# Design review of a nanobody against a Bdellovibrionales DUF4180 protein

The starting design is a 125-residue nanobody modelled against a mostly helical face of a DUF4180 domain-containing protein from Bdellovibrionales. All structures and outcomes here come from computational prediction, and none from experiment.

Target sequence: MATNIHEYNGKKIAEITGSGIIVGAVNDAMQIMMDQSYAGVRRVIFHKSNVVDDFFDLKTRLLGDLLQKAANYKIKIAFIGDFSTIDSKSLKAFITESNQGKQTFFTETVSAALTALTKP

Starting nanobody: QVQLQESGGGLVQAGGSLRLSCAASGRTSNIYRIGWFRQAPGKEREFVATINWSGGSTYYTDSVKGRFTISRDNAKNTVYLQMNSLKPDDTAVYYCAALLIPVRSPGNPDLYEYWGQGTQVTVSS

Predicted structure:
Amino acid sequence: MATNIHEYNGKKIAEITGSGIIVGAVNDAMQIMMDQSYAGVRRVIFHKSNVVDDFFDLKTRLLGDLLQKAANYKIKIAFIGDFSTIDSKSLKAFITESNQGKQTFFTETVSAALTALTKP
Amino acid sequence: QVQLQESGGGLVQAGGSLRLSCAASGRTSNIYRIGWFRQAPGKEREFVATINWSGGSTYYTDSVKGRFTISRDNAKNTVYLQMNSLKPDDTAVYYCAALLIPVRSPGNPDLYEYWGQGTQVTVSS
Repeated sequence: MATNIHEYNGKKIAEITGSGIIVGAVNDAMQIMMDQSYAGVRRVIFHKSNVVDDFFDLKTRLLGDLLQKAANYKIKIAFIGDFSTIDSKSLKAFITESNQGKQTFFTETVSAALTALTKP
Repeated sequence: QVQLQESGGGLVQAGGSLRLSCAASGRTSNIYRIGWFRQAPGKEREFVATINWSGGSTYYTDSVKGRFTISRDNAKNTVYLQMNSLKPDDTAVYYCAALLIPVRSPGNPDLYEYWGQGTQVTVSS
């Protein structure tokens, strides 16, 4: 696991990179986000390929639990990956609404994630 | 898994009242919100009201504000829709639904993962 710090629009963003699953449970992501928050970084990027697929099944509550905890600690998240093949109607609807908000974003590129995470 | 069962529907004269119940069972700790939706014949399913499972935050569609009240009985895992001053336009099948993720616009039915079978409300003139 490696952490790439980006600076964009005067904000620091932590991109988490590596091979295989880095986030297998909510606490894995929370530990990473809390470590970054201690360093003054409250915007975190995860790659979909590093997150266990169960997070992207709403019935597991993994994504919902993570996002509620992130909001409580004022941490913004972006997930980078291919979300175009999602079959779940509820997840598709959530992704669409979430991308229009300010807390959680689902993008295909790092550039799009940086833009989304730093919008006023 | 969450199971939802509506009850309390029926036939009522305009100006009357009904109380709908939505009983939740299964993994109810996974519920973020319960919403009520309704569908009249030939129309799309529309949002009526929603309540946080834990916090009591409520939203209502404009046409029912002041007439309908959504509430929750924590001890029974049940959400109620008290419907007062009923109008013929309130005639529909009423569904409760469970939302499993925090959202900004809880009135969108596509966001809800679990649905009950529905209960008919008919308001005669």

Numbering runs sequentially along each chain, without an antibody scheme. CDR3 supplies most of the interface. Its Ile101, Pro102, Val103 and Leu111 cover a nonpolar patch formed by target Leu58, Leu63, Gly64, Ala93 and Phe94. Binder Glu113 pairs with target Lys59, and the backbone of binder Arg104 and Ser105 hydrogen-bonds to target Glu97. In CDR1, Ser29 and Asn30 make backbone hydrogen bonds to target Arg61. Each step modifies the best design so far, called the reference, and is compared with it.

Step 1. Changing asparagine 52 to serine in CDR2 is predicted to be neutral. Neither side chain makes a lasting contact with the target, which probably explains why shortening it matters so little. The starting design remains the reference.

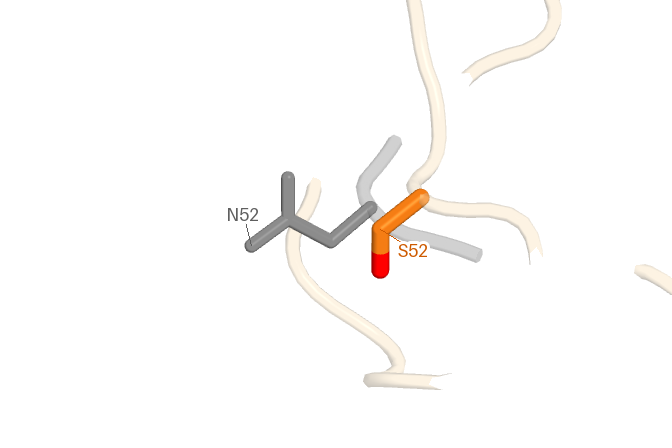
Asparagine 52 to serine, with the old side chain gray and the new one orange; target residues, blue in close-ups, are too distant to appear here. Dashes in these pictures mark polar contacts in a single prediction; some don't hold up in repeat predictions, and the text doesn't count them.

Step 2. Leucine 111 to phenylalanine, in CDR3, is computed to be unfavorable. The ring keeps leucine's contacts with target Ala93 and Phe94 and also reaches Glu97, which gains hydrogen bonds from binder Arg104 and Ser105. These added contacts do not explain the decline, and Leu111 stays.

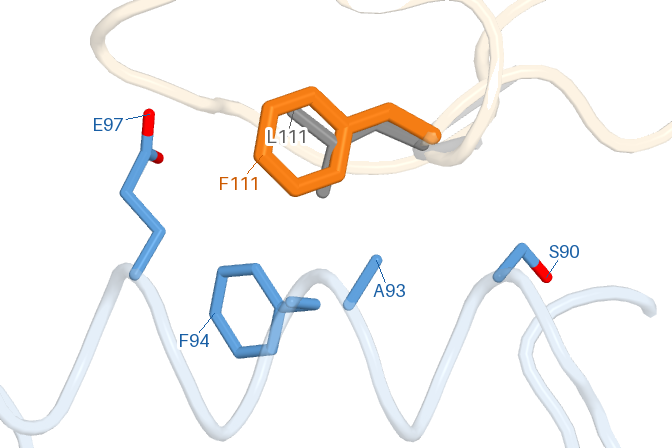
Leucine 111 to phenylalanine, beside target Ser90, Ala93, Phe94 and Glu97.

Step 3. With isoleucine 101 changed to leucine in CDR3, the design underperforms in silico. Both isomers lie against target Leu58, Leu63 and Phe94, but leucine misses Gly64, and binder Glu113 loses its packing against target Lys59. Since size and hydrophobicity hardly change, the patch appears sensitive to where the side chain branches. Ile101 is retained.

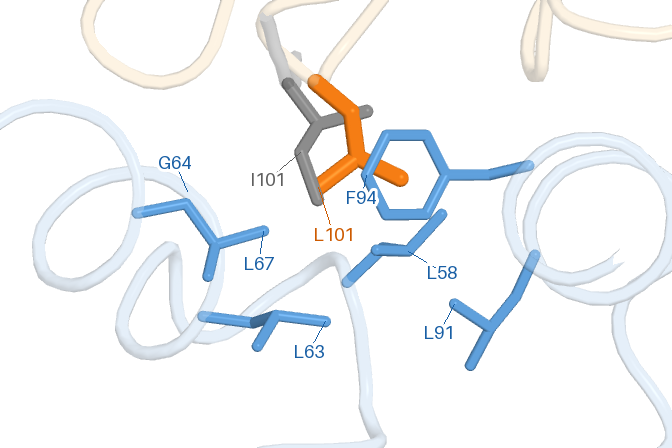
Isoleucine 101 to leucine, among target Leu58, Leu63, Gly64, Leu67, Leu91 and Phe94.

Step 4. Glutamate 113 to arginine, in CDR3, is predicted to be strongly deleterious. Glutamate forms a salt bridge with target Lys59 and a hydrogen bond with Ser90, whereas the arginine variant cannot be placed reliably on the target. A likely cause is that the longer, positive side chain turns attraction to the lysine into repulsion. The reference is unchanged.

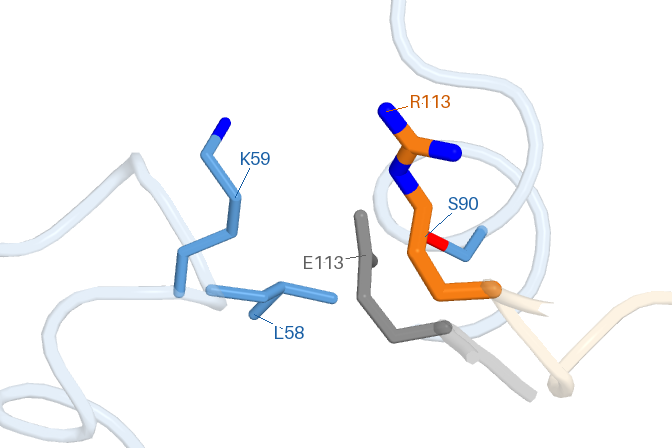
Glutamate 113 to arginine, near target Leu58, Lys59 and Ser90.

Step 5. On changing isoleucine 101 to threonine, predicted affinity decreases sharply. Isoleucine nestles among target Leu58, Leu63, Gly64 and Phe94, but with threonine the binding arrangement becomes uncertain. Threonine branches at the same carbon yet is smaller and polar, so this result and step 3 suggest that both shape and nonpolar bulk matter. The substitution is dropped.

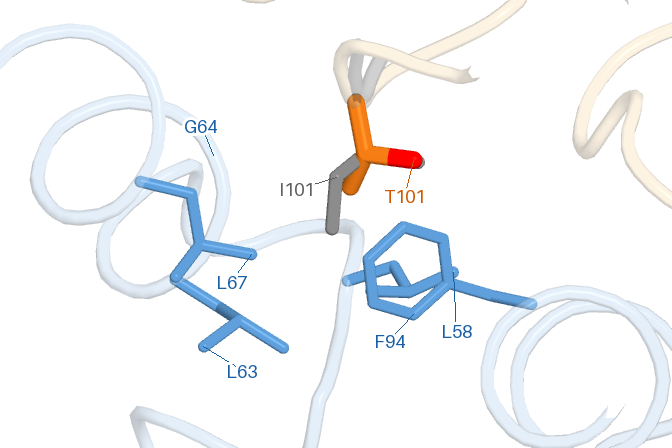
Isoleucine 101 to threonine, with target Leu58, Leu63, Gly64, Leu67 and Phe94.

Step 6. Valine 103 to lysine and serine 105 to tyrosine, made together in CDR3, are computed to be highly unfavorable. In the reference, the valine rests on target Phe94 and the serine's backbone bonds to target Glu97. The variant has no dependable docking geometry. A charge beside the nonpolar patch or crowding by tyrosine could be responsible, but their effects cannot be separated. Neither is kept.

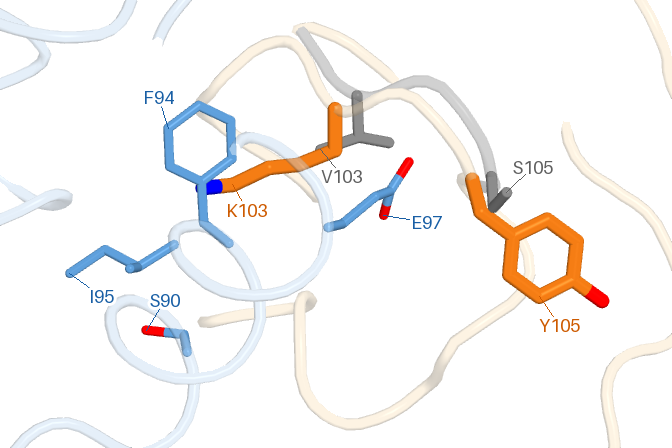
Valine 103 to lysine and serine 105 to tyrosine, overlaid on the earlier design's pose beside target Ser90, Phe94, Ile95 and Glu97.

Step 7. Asparagine 30 to leucine, in CDR1, is predicted to be beneficial. Leucine preserves the packing and backbone hydrogen bond with target Arg61 and adds contact with Lys59. The long carbon stems of these charged residues plausibly suit a nonpolar neighbor. Meanwhile, target Glu97 loses its backbone bond from binder Arg104 and engages binder Asn108. The Leu30 design becomes the reference.

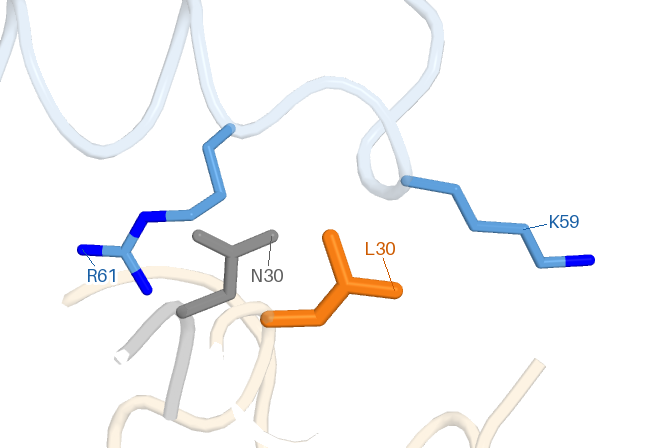
Asparagine 30 to leucine, next to target Lys59 and Arg61.

Step 8. Changing isoleucine 31 to phenylalanine in CDR1 gives a design predicted to bind better. Either residue only grazes target Arg61, so direct contact offers no explanation. Elsewhere, binder Arg27 gains a hydrogen bond to the backbone of target Lys59, and binder Asp110 leaves target Lys89, hinting at an adjustment of the loops. Phe31 is carried forward.

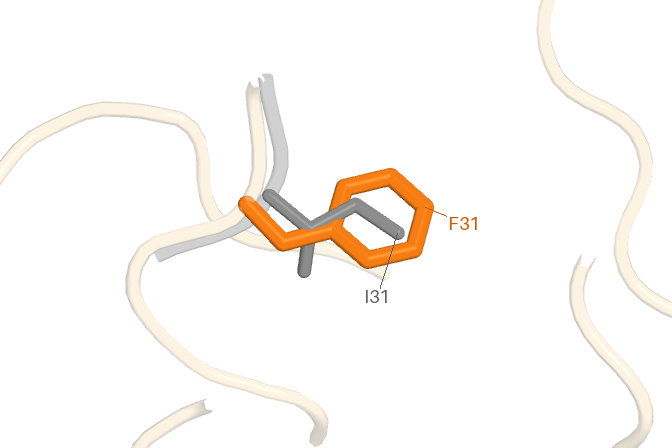
Isoleucine 31 to phenylalanine, with no target residue near enough to draw.

Step 9. Serine 29 to alanine with tyrosine 32 to serine, both in CDR1, decreases predicted affinity. Ala29 keeps the backbone bond to target Arg61. In the current reference, Tyr32 lies against target Arg61 and Gly64 and hydrogen-bonds to Arg61 and Asp65, and Ser32 maintains none of this. Binder Pro102 also loses contact with target Gly64. Removal of the ring is the likelier cause, although this step does not isolate it. Both substitutions are discarded.

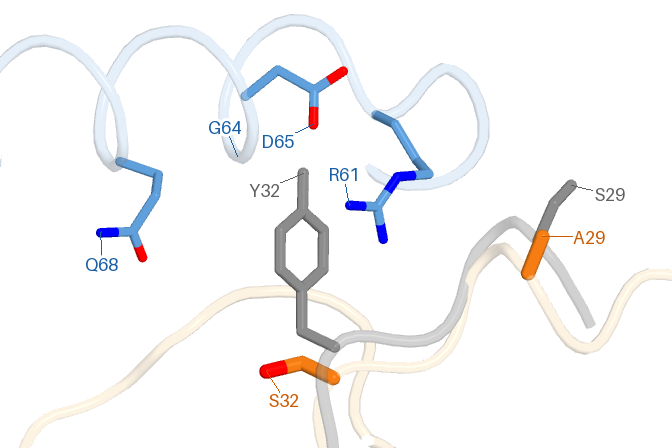
Tyrosine 32 to serine and serine 29 to alanine, with target Arg61, Gly64, Asp65 and Gln68.

Step 10. Leucine 100 to alanine, in CDR3, underperforms in silico. Leu100 now touches target Leu58, and alanine does too. However, binder Glu113 loses its salt bridge and packing with target Lys59, and binder Leu111 loses a contact with target Glu97. Leucine may be the appropriate size to hold the loop in position, and it stays.

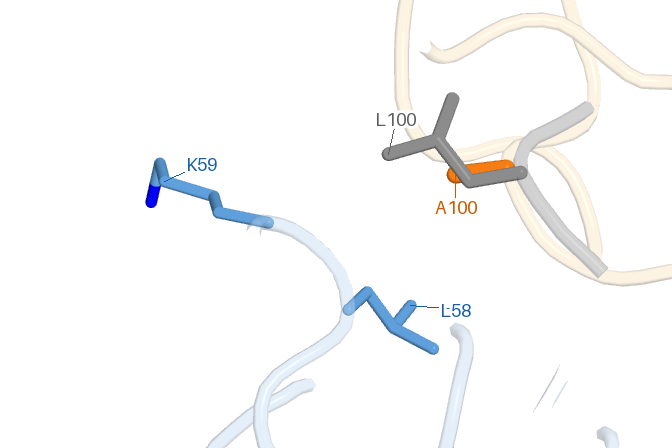
Leucine 100 to alanine, beside target Leu58 and Lys59.

Step 11. A variant combining leucine 100 to tryptophan and valine 103 to isoleucine is predicted to bind far worse. The original residues meet target Leu58 and Phe94 respectively, while the enlarged pair yields no trustworthy model of the complex. Crowding is plausible, though neither substitution can be blamed alone. The reference stands.

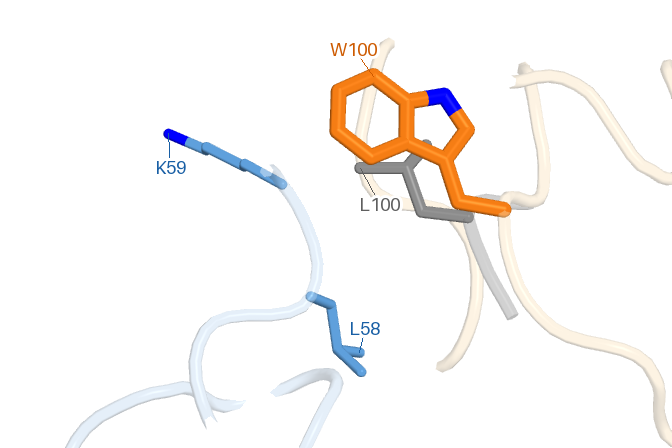
Leucine 100 to tryptophan, beside target Leu58 and Lys59.

Step 12. Tyrosine 32 to glycine is computed to be very unfavorable. The position loses its contacts with target Arg61, Gly64 and Asp65, and binder Leu111 again parts from target Glu97. This single substitution supports a role for the large side chain, and glycine may also make CDR1 more flexible. It is not adopted.

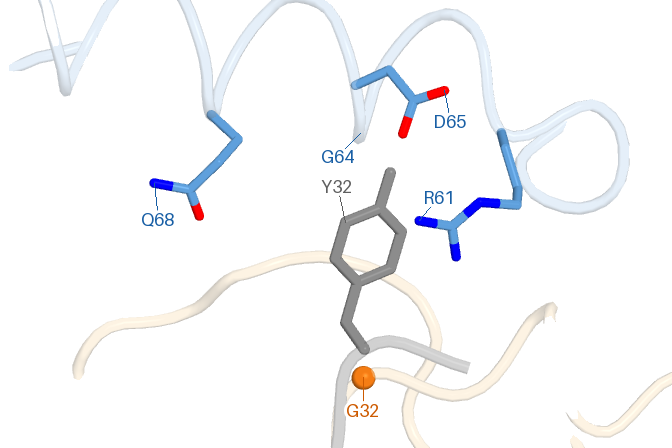
Tyrosine 32 to glycine, facing target Arg61, Gly64, Asp65 and Gln68.

Step 13. Asparagine 108 to glutamine, in CDR3, leaves predicted affinity about the same. Asparagine touches and hydrogen-bonds to target Glu97, whereas the longer amide finds no stable partner. That bond seems dispensable, or is offset as binder Asp110 regains contact with target Lys89. Asn108 remains.

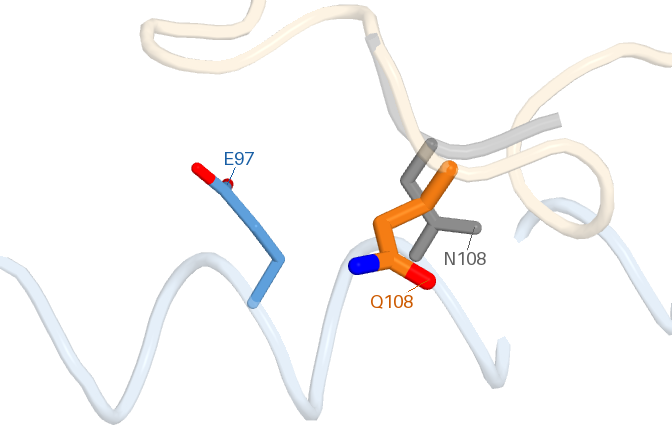
Asparagine 108 to glutamine, near target Glu97.

Step 14. Tyrosine 32 to phenylalanine in CDR1, together with glycine 55 to aspartate in CDR2, outperforms the reference in silico. Phe32 still rests on target Arg61 and Gly64 but gives up the hydrogen bonds to Arg61 and Asp65. Binder position 55 has no persistent target contact before or after. Alongside the serine and glycine results, this suggests that the ring matters more than the hydroxyl, although the gain cannot be assigned to either substitution. Both enter the reference.

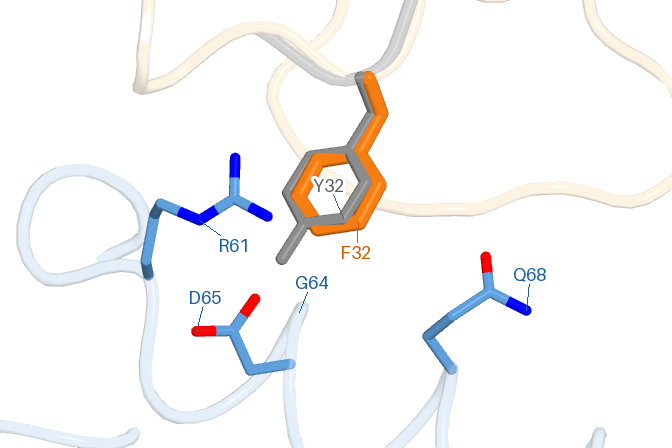
Tyrosine 32 to phenylalanine, facing target Arg61, Gly64, Asp65 and Gln68.

Step 15. Phenylalanine 31 to threonine with phenylalanine 32 to tyrosine is predicted to be deleterious. Position 31 still only brushes target Arg61, while Tyr32 restores the hydrogen bonds to target Arg61 and Asp65. In CDR3, Ile101 regains target Gly64 and Pro102 loses target Gln68. The restored bonds may not repay the cost of displacing water, or the ring at 31 may be missed. Neither substitution is retained.

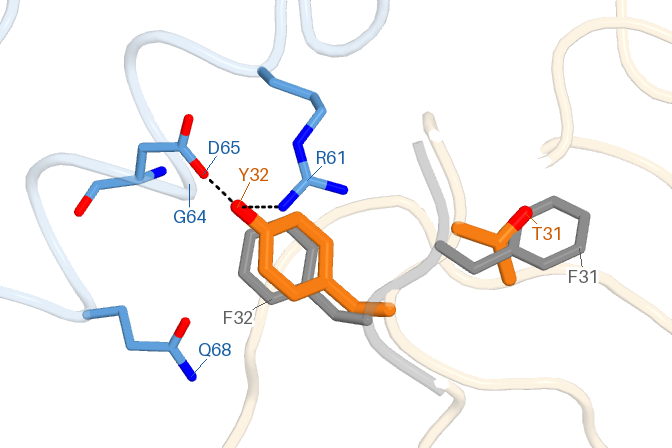
Phenylalanine 32 to tyrosine and phenylalanine 31 to threonine, with target Arg61, Gly64, Asp65 and Gln68.

The best design overall comes from step 14 and carries Leu30, Phe31, Phe32 and Asp55. It is predicted to bind far better than the start, with a confidently modelled interface.

Final nanobody: QVQLQESGGGLVQAGGSLRLSCAASGRTSLFFRIGWFRQAPGKEREFVATINWSDGSTYYTDSVKGRFTISRDNAKNTVYLQMNSLKPDDTAVYYCAALLIPVRSPGNPDLYEYWGQGTQVTVSS

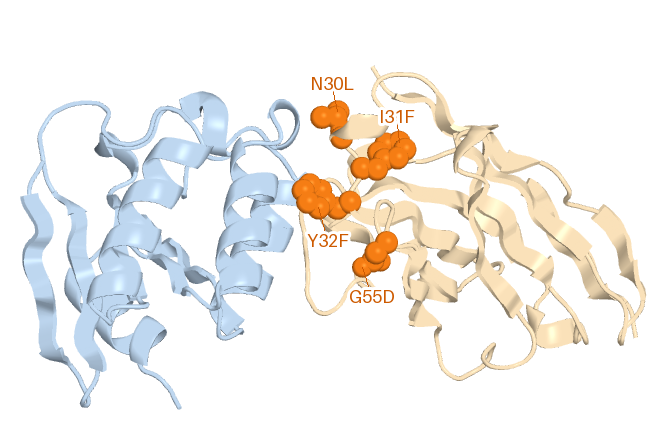
The whole final complex, with the target pale blue, the binder pale orange and side chains that differ from the start as orange spheres.

For this target, the predictions favor aliphatic CDR3 side chains over the patch around target Leu58, Leu63 and Phe94: isoleucine at 101, with Val103 and Leu111, flanked by Leu100 and Pro102. They favor glutamate at binder position 113, facing target Lys59 and Ser90. In CDR1, they favor leucine at 30 against target Lys59 and Arg61, an aromatic ring at 32 over target Arg61 and Gly64, and phenylalanine at 31 for reasons that remain unclear. Binder positions 52 and 108 tolerate the substitutions tried, and the separate contribution of Asp55 is unknown. The predictions argue against a positive charge at binder position 113, a polar or differently branched residue at 101, small residues at 32 or 100, phenylalanine at 111, and the bulkier pairs tried at 100 and 103 or at 103 and 105. Extra hydrogen bonds alone are a poor guide to predicted affinity on this surface.